# A nanobody against a Nocardia MmcQ/YjbR family DNA-binding protein

Target, an MmcQ/YjbR family DNA-binding protein from Nocardia: MTATGDDVRSYALALPATTEEFAWGMPIFKVERRLFLTLPEDETSMAVRCPVVDRDELVQAEPDKFWIAGHEANNPWVRVRLAALDDLAEMRDIVLDSWRLAAPASLVADTVEAS

Starting nanobody (VHH), numbered sequentially along the chain: QVQLVESGGGLVQAGGSLRLSCAASGSSIEGTAIGWYRQAPGKQRELVATILSTGRLVYADSVKGRFTISRDNAKNTVYLQMNSLKPEDTAVYYCRHYREEYGIIYTYWGQGTQVTVSS

Here is the predicted structure of the unmutated complex.
């Protein structure tokens, strides 16, 4: 089952302290005040936080799933092609990783302990 | 000084198993990107498996289901368990580690360990 923009939105909003706003012509998602996810206009892809070094490994290993937007070459973000993901669990893992990078450390610790 | 020392390579029959180790010194691997690449004669170096700085595991399609990457943070060591080995897995295997300091990314490679899979 391939992930859709609605699947991404539903999962993201279930994460602690996560809100949806509209900016730059698209839905954006923040944990407490920090951006961690965007859904560009056609919702066939998403952008998530990803350390630059990890991004390079992802793009090299799975170029059908991940790419770097030209304006984001030096920023720690990666683009994800939703239809290329193996399943919803993969989508959720990617979104959760981005959320953890943006969230306060105390909130991340509480969430890991509750899981 | 950051050093990566690979070990565990050797000659093995097809269908066999090997476990590679990469011991890091001079830099902690916890919370960093570290993994394995390989290079066969006349070919480009290619990703085999890596642990991302987030903890996510990534595998090349050619090794999925056969190879397992893991790490032991207390020993500052990353491992590659290679099962169901095939002759096409023959290569020099390299450990690669990224370290970030003050916005600068440093890339470290080990010397490599030879893996030879005979039919």
């Amino acid at each position: 089952m391939t992930a859709t923009g609605d699947d991404v939105r539903s999962y993201a909003l279930a994460l602690p302290a996560t809100t949806e706003e509209f900016a730059w012509g698209m839905p954006i998602f923040k944990v407490e005040r920090r951006l961690f996810l965007t859904l560009p206009e056609d919702e066939t892809s998403m952008a998530v936080r990803c350390p630059v070094v990890d991004r390079d490994e992802l793009v090299q290993a799975e170029p059908d799933k991940f790419w770097i937007a030209g304006h984001e070459a030096n920023n720690p973000w990666v683009r994800v092609r939703l239809a290329a993901l193996d399943d919803l669990a993969e989508m959720r893992d990617i979104v959760l990783d981005s959320w953890r990078l943006a969230a306060p450390a105390s909130l991340v610790a509480d969430t890991v302990e509750a899981s | 000084q950051v050093q990566l020392v690979e070990s565990g390579g050797g000659l093995v029959q097809a269908g066999g198993s090997l476990r590679l180790s990469c011991a890091a010194s001079g830099s902690s691997i916890e919370g960093t990107a570290i993994g394995w690449y390989r290079q066969a004669p006349g070919k480009q170096r290619e990703l085999v498996a890596t642990i991302l700085s987030t903890g996510r595991l990534v595998y090349a399609d050619s090794v999925k289901g056969r190879f397992t990457i893991s790490r032991d943070n207390a020993k500052n060591t990353v491992y590659l368990q290679m099962n169901s080995l095939k002759p096409e897995d023959t290569a020099v295997y390299y450990c690669r580690h990224y370290r970030e300091e003050y916005g600068i990314i440093y890339t470290y490679w080990g010397q490599g360990t030879q893996v030879t899979v005979s039919s």

All structures and binding effects here were computed, and none was measured experimentally.

## The CDR3 and CDR2 contacts

Candidate 1 changed the binder's Tyr98 to His in CDR3. The tyrosine had packed against target Val53 and Glu57 and hydrogen-bonded to Glu57. In this binder, the replacement was not predicted to alter binding, and the starting design remained the baseline. Histidine kept the Val53 contact and the hydrogen bond, which may explain why the smaller ring sufficed.

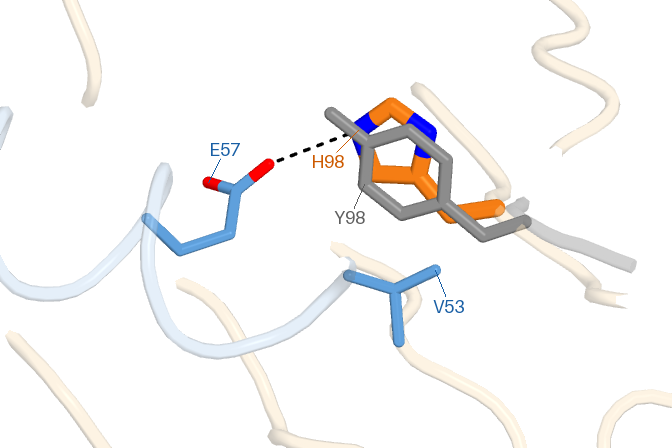
Tyr98 to His beside target Val53 and Glu57, with the old side chain gray, the new one orange and target residues blue. Only one of the repeated predictions is pictured each time, with dashes for its possible hydrogen bonds; a bond that most other predictions lack is treated as absent in the text.

Candidate 2 combined Arg56 to Asn in CDR2 with Ile105 to Val in CDR3. The arginine had formed a salt bridge with target Glu90, and the isoleucine had rested on target Val52 and Val53. The pair was rated affinity-reducing in the prediction and was dropped. No reliable binding arrangement emerged, so the lost charge and the shortened hydrophobic side chain could not be weighed separately.

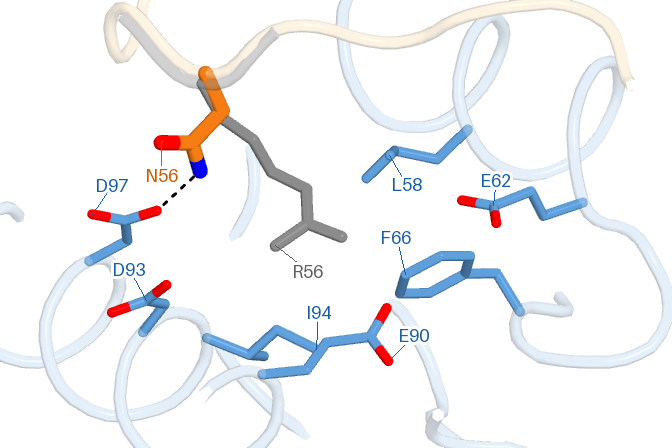
Arg56 to Asn, with target residues including Glu90, Asp93, Ile94 and Asp97.

Candidate 3 changed Leu52 to Phe in CDR2, where the leucine had nestled against target Asp54, Glu57 and Leu58. The computed change in binding was a large decrease, and the baseline stood. The nanobody could not be placed with confidence. Phenylalanine is also hydrophobic, so its broad, rigid ring was the likelier problem.

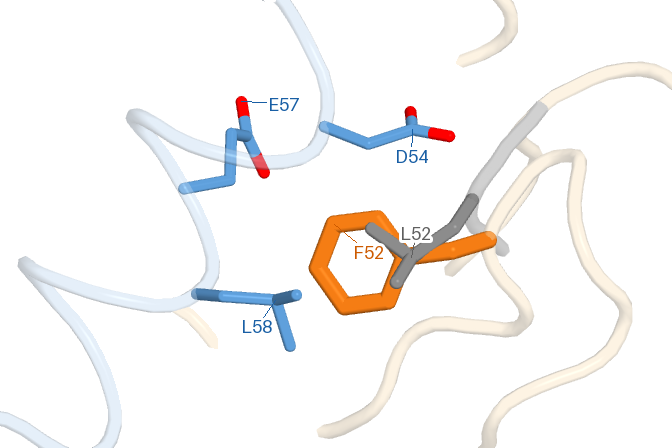
Leu52 to Phe beside target Asp54, Glu57 and Leu58.

Candidate 4 changed Leu52 to Tyr, at the same contact with target Asp54, Glu57 and Leu58. This replacement was modeled to impair binding severely and was set aside. Again the complex had no dependable geometry. A hydroxyl able to bond with nearby acids evidently did not compensate for the ring, suggesting that room here was limited.

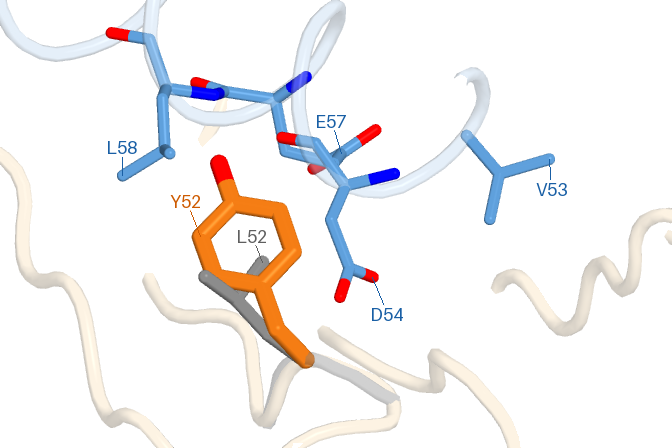
Leu52 to Tyr laid onto the earlier design's pose, with target Val53, Asp54, Glu57 and Leu58.

Candidate 5 combined Leu52 to Phe, Arg96 to Tyr and Ile105 to Leu. On the target, Leu52 had touched Asp54, Glu57 and Leu58, Arg96 had formed a salt bridge with Glu57, and Ile105 had covered Val52 and Val53. For the complex, this variant was predicted to be strongly affinity-reducing, and it was discarded. Its placement was uncertain. Phe52 alone had done similar damage, so little could be learned about the other replacements.

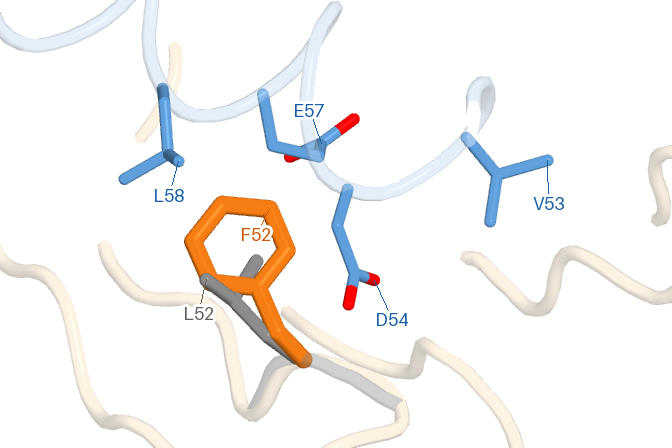
Leu52 to Phe laid onto the earlier design's pose, with target Val53, Asp54, Glu57 and Leu58.

## The CDR2 turn

Candidate 6 changed Thr54 to Ile. The threonine had hydrogen-bonded to target Asp54 through its backbone. In this binder, the replacement was predicted to boost binding, and it became the baseline. Isoleucine kept the backbone bond and added packing against target Pro51, Asp97 and Leu101. Covering the nonpolar proline and leucine probably supplied the gain. The binder's Arg56 also switched its salt bridge from target Glu90 to Asp97, while binder Asp61 came near the like-charged target Glu62.

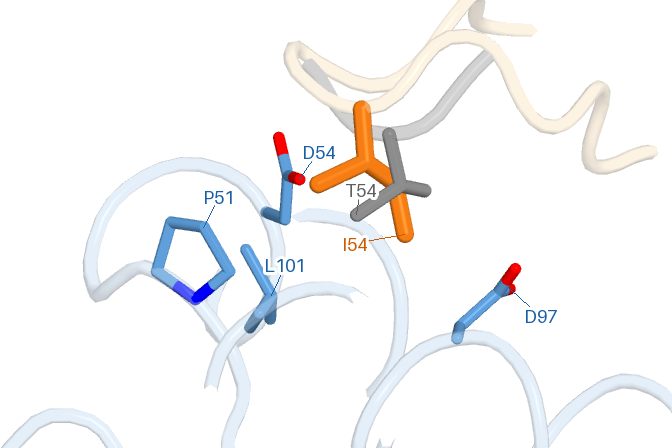
Thr54 to Ile among target Pro51, Asp54, Asp97 and Leu101.

Candidate 7 changed Arg56 to Thr. In the new baseline, the arginine had lain against target Ile94 and paired with Asp97. The prediction marked the replacement as sharply affinity-reducing, so arginine stayed. Threonine only grazed Asp97. A short, neutral side chain presumably lacked both the reach and the charge that suited this acidic patch.

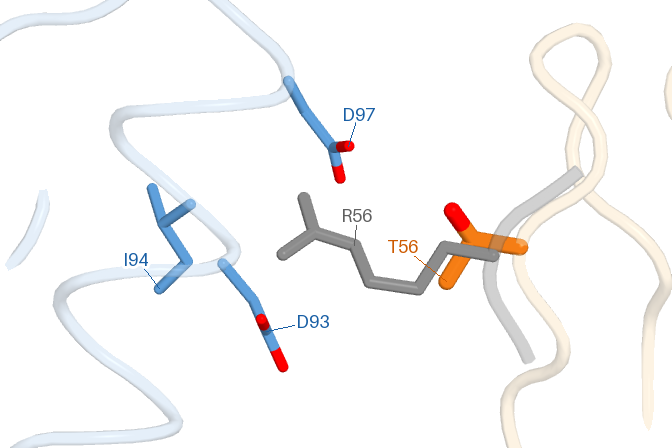
Arg56 to Thr near target Asp93, Ile94 and Asp97.

## Around target Glu57 and Glu62

Candidate 8 changed Arg96 to Tyr, replacing the CDR3 residue that had formed a salt bridge with target Glu57. Computed binding decreased, and the replacement was not kept. Tyrosine scarcely reached Glu57. The likely cost was giving up an ion pair without gaining useful packing in return.

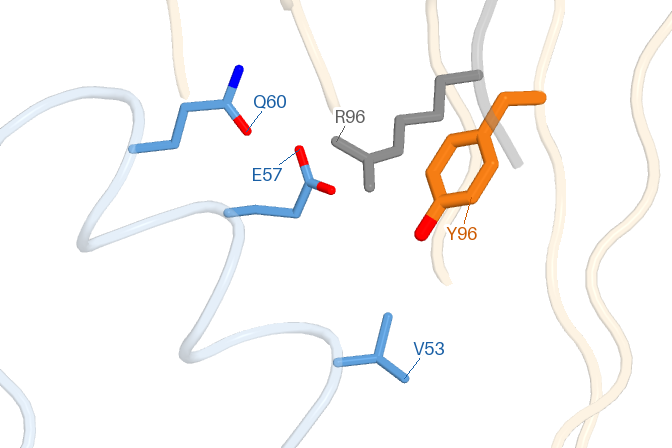
Arg96 to Tyr near target Val53, Glu57 and Gln60.

Candidate 9 paired Tyr59 to Arg with Arg96 to Trp. Tyr59 had only brushed target Glu62, whereas Arg96 had held its salt bridge to Glu57. As modeled, the pair appeared to leave binding unaffected, and the baseline was retained. Arg59 grazed target Ala61, Trp96 packed against target Val53 and Glu57, and binder Val58 gained contact with Ala61. The broad indole may have made up for the lost charge as tyrosine had not, although its effect was not isolated.

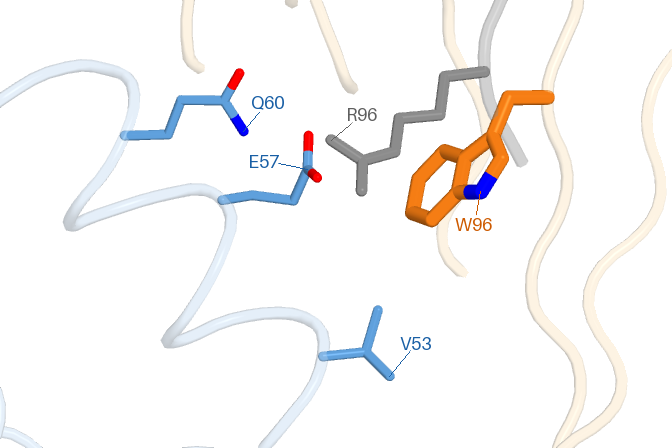
Arg96 to Trp near target Val53, Glu57 and Gln60.

Candidate 10 paired Tyr59 to Asp with Arg96 to Lys, again altering the faint contact with target Glu62 and the salt bridge with Glu57. For the complex, the variant was predicted to be affinity-neutral and was not adopted. Lysine preserved the salt bridge, probably the useful feature, while Asp59 had no lasting target contact. Binder Lys64 lost both its pairing with target Glu62 and its proximity to the like-charged Lys65, and binder Arg56 came off target Ile94, with no evident net cost.

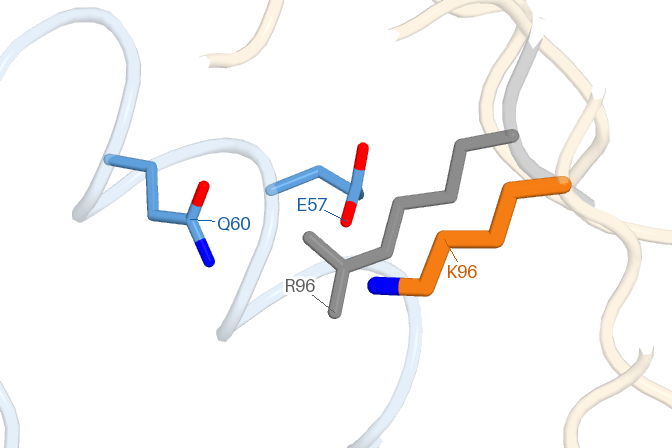
Arg96 to Lys beside target Glu57 and Gln60.

## CDR2 and its neighbors

Candidate 11 combined Leu52 to Gln, Ser53 to Pro and Tyr98 to Phe. On the target, Leu52 had packed against Asp54, Glu57 and Leu58, Ser53 had bonded to Asp54 through backbone and side chain, and Tyr98 had rested on Val53 and Glu57. In this binder, the set was predicted to reduce binding greatly, and it was dropped. No trustworthy complex formed in the model. Proline has neither a backbone NH nor a hydroxyl to offer Asp54, making it a plausible cause, but the other replacements could have contributed.

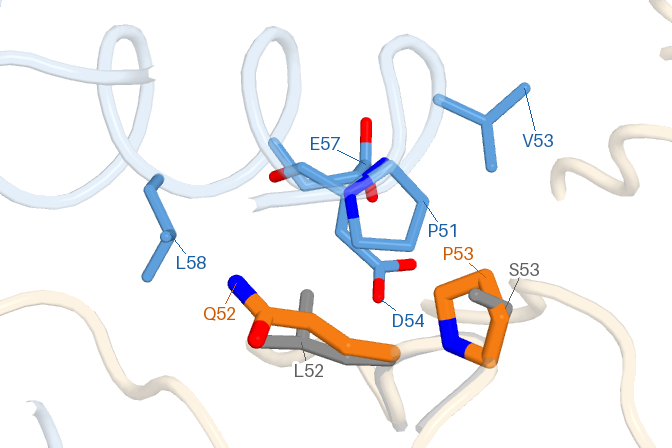
Leu52 to Gln and Ser53 to Pro laid onto the earlier design's pose, with target Pro51, Val53, Asp54, Glu57 and Leu58.

Candidate 12 changed Ile54 to Val. The isoleucine had packed against target Pro51, Asp97 and Leu101, with its backbone bonded to Asp54. The replacement was rated affinity-neutral in the model, and isoleucine stayed. Valine lost the Asp97 contact but kept the rest. Since valine resembles threonine in shape, this suggested that nonpolar contact with Pro51 and Leu101 mattered more than length.

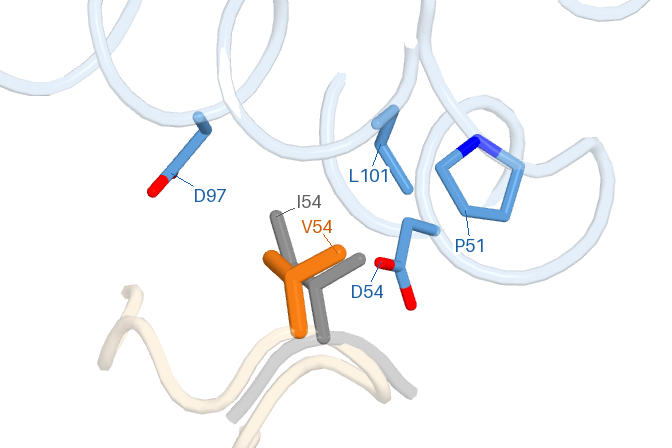
Ile54 to Val among target Pro51, Asp54, Asp97 and Leu101.

Candidate 13 changed Tyr59 to Thr, where the ring had made only glancing contact with target Glu62. Computed binding showed essentially no change, and the baseline stood. Threonine had no persistent target contact. Elsewhere, binder Arg96 and Tyr98 gained contacts with target Gln60 and Asp56, respectively, while binder Arg56 and Lys64 lost theirs with target Ile94 and Glu62. Position 59 seemed too peripheral to matter much.

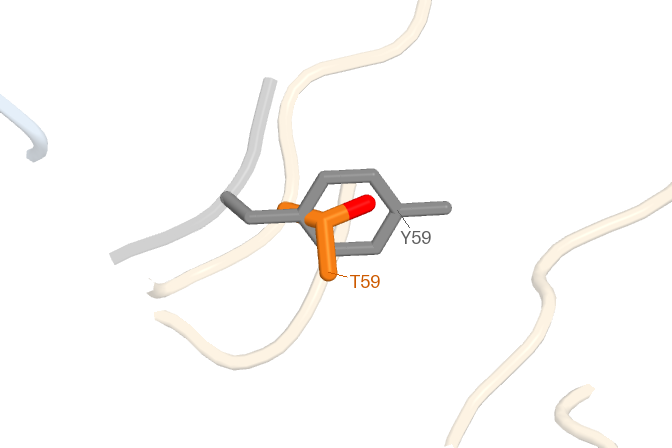
Tyr59 to Thr, with no target residue close enough to be drawn.

Candidate 14 paired Thr50 to Ile with Arg56 to Lys. Thr50 had packed against and hydrogen-bonded to target Glu57, and Arg56 had engaged target Ile94 and Asp97. The modeled pair appeared to leave binding unaffected and was not carried forward. Ile50 kept the packing without the hydrogen bond, and Lys56 kept the Asp97 salt bridge without the Ile94 contact. Set against Thr56, this pointed to a long, positive side chain as the useful feature at position 56.

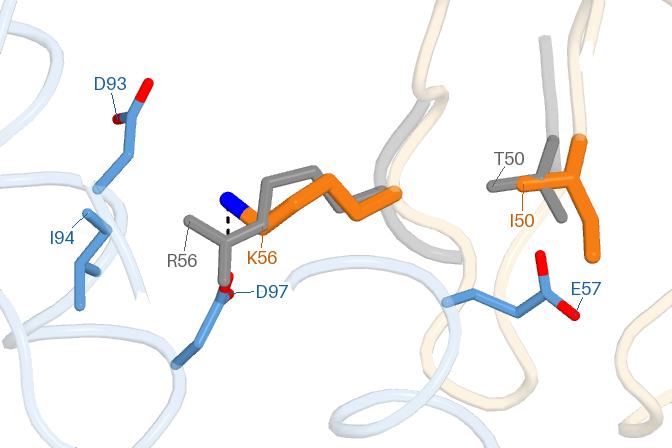
Arg56 to Lys and Thr50 to Ile, with target Glu57, Asp93, Ile94 and Asp97.

## The face of the target helix

Candidate 15 changed Tyr98 to Arg. In the baseline, the tyrosine had packed against target Val53 and Glu57. For the complex, this variant was predicted to be affinity-enhancing, and it became the baseline. Arginine exchanged that packing for a salt bridge with target Asp56. A flexible cation probably suited this acidic helix better than the largely neutral tyrosine or histidine.

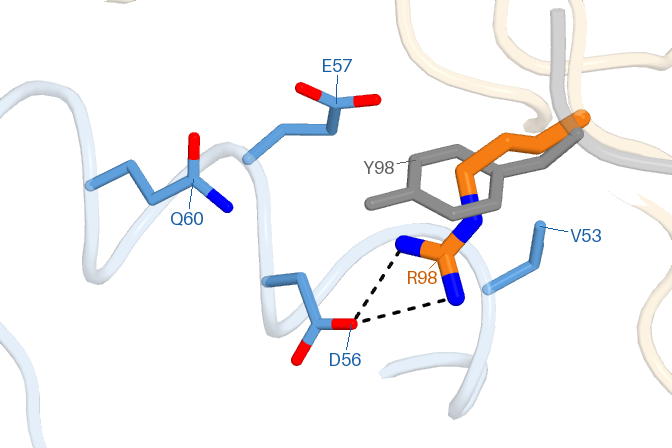
Tyr98 to Arg near target Val53, Asp56, Glu57 and Gln60.

Candidate 16 combined Leu52 to Tyr, Ser53 to Arg and Arg96 to Leu. On the target, Leu52 had contacted Asp54, Glu57 and Leu58, Ser53 had hydrogen-bonded to Asp54, and Arg96 had paired with Glu57. In this binder, the combination was predicted to reduce binding drastically and was rejected. The model gave no settled orientation. Tyr52 had been very damaging alone, so the result could not be assigned to Arg53 or Leu96.

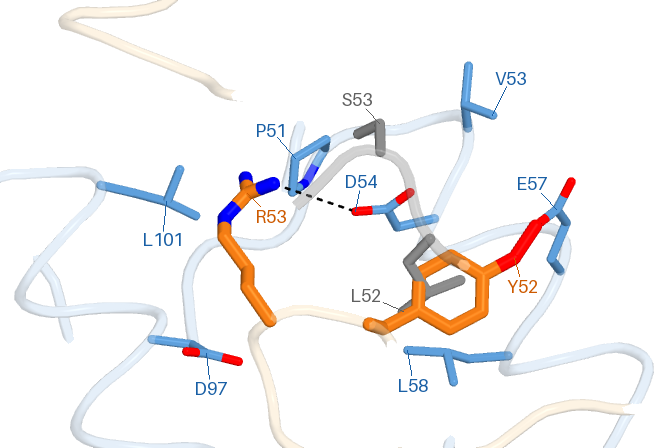
Leu52 to Tyr and Ser53 to Arg, with target residues including Asp54, Glu57 and Leu58.

Candidate 17 paired Leu52 to Gln with Arg56 to Leu. The leucine had packed against target Asp54, Glu57 and Leu58, and the arginine had paired with target Asp97. The prediction marked the pair as strongly affinity-reducing, and the baseline stood. Gln52 still touched Asp54 and Leu58 and bonded to the Asp54 backbone, but Leu56 hardly met Asp97. Binder Leu47 and Thr50 gained contacts with target Glu57, whereas binder Tyr37 lost its hydrogen bonds to target Glu57 and Gln60, and Ile54 lost its backbone bond. Removing the charge at 56 might have been enough, as with threonine, so glutamine's share remained unclear.

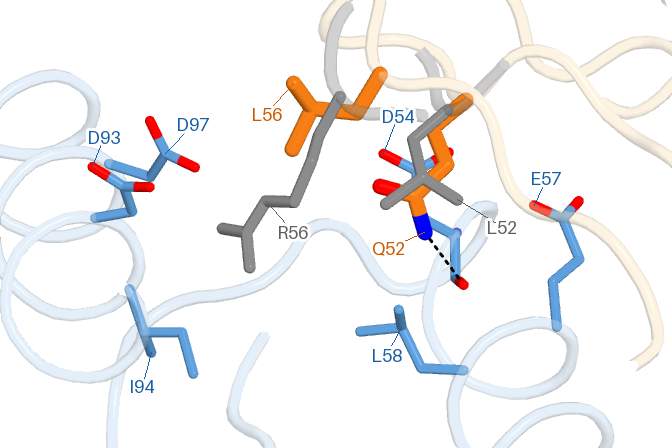
Leu52 to Gln and Arg56 to Leu, with target Asp54, Glu57, Leu58, Asp93, Ile94 and Asp97.

Candidate 18 combined Thr50 to Ser, Leu57 to Thr and Arg98 to Lys. Thr50 had packed against target Glu57, binder Leu57 had made no regular target contact, and Arg98 had paired with target Asp56. Computed binding increased, and all three replacements entered the baseline. Ser50 hydrogen-bonded to Glu57, Thr57 stayed clear of the target, and Lys98 packed against target Val53 and bonded to its backbone. The binder's framework also gained packing, through Tyr37 on Glu57 and Leu47 on Glu57 and Gln60. However, binder Tyr37, Leu52 and Arg56 lost their respective links to target Gln60, Glu57 and Asp97. A better overall seating was plausible, but no single replacement could be credited.

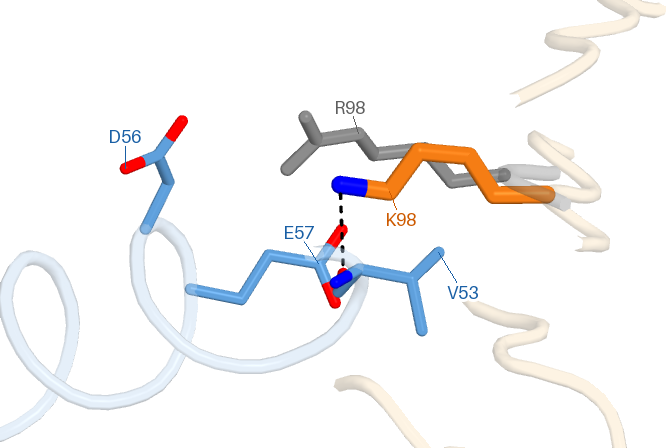
Arg98 to Lys near target Val53, Asp56 and Glu57.

Candidate 19 paired Ala33 to Ser in CDR1 with Thr107 to Ser in CDR3. Ala33 had lightly touched target Val53 and Asp54, and Thr107 had had no consistent target contact. As modeled, the pair appeared to enhance binding, and it became the baseline. Ser33 additionally brushed target Glu57, Ser107 stayed off the target, and binder Lys98 gained a salt bridge with Glu57. That ion pair may have helped, but the serines' own contacts did not explain the gain.

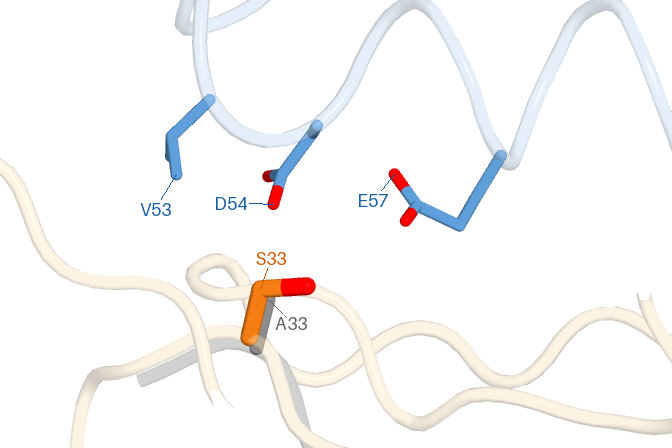
Ala33 to Ser beside target Val53, Asp54 and Glu57.

## The whole interface

Candidate 19 was the best design overall, with a confidently modeled interface and far better predicted binding than the start. It carried Ala33 to Ser, Thr50 to Ser, Thr54 to Ile, Leu57 to Thr, Tyr98 to Lys and Thr107 to Ser.

Final sequence: QVQLVESGGGLVQAGGSLRLSCAASGSSIEGTSIGWYRQAPGKQRELVASILSIGRTVYADSVKGRFTISRDNAKNTVYLQMNSLKPEDTAVYYCRHKREEYGIIYSYWGQGTQVTVSS

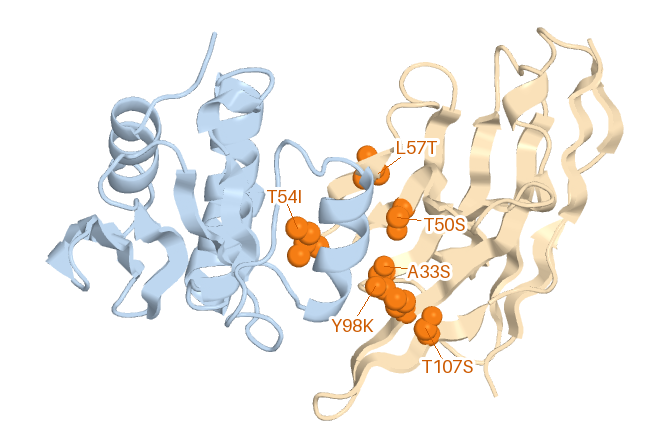
The whole final complex, with the target pale blue, the binder pale orange and the side chains that differ from the start as orange spheres.

The predictions favored a binder that met the acidic helix around target Glu57 with positive charge and covered the nonpolar spots beside it. In CDR3, that meant lysine or arginine at 98, and either one at 96, although Trp96 was tolerated in one combination. Binder Ile105 covered target Val52 and Val53, and framework Tyr37 and Leu47 supported the interface along target Glu57, Gln60 and Ala61.

In CDR2, the predictions favored leucine at 52 against target Asp54 and Leu58, and isoleucine or valine at 54 over target Pro51 and Leu101. They also favored a long cation at 56, where the final arginine again paired with target Asp97, packed against Ile94 and bonded to the Asp93 backbone. Binder Ser53 anchored target Asp54 and was never replaced alone, while position 59 was permissive. The clearest things to avoid, by these predictions, were aromatic rings at 52, a short neutral residue at 56, and tyrosine at 96.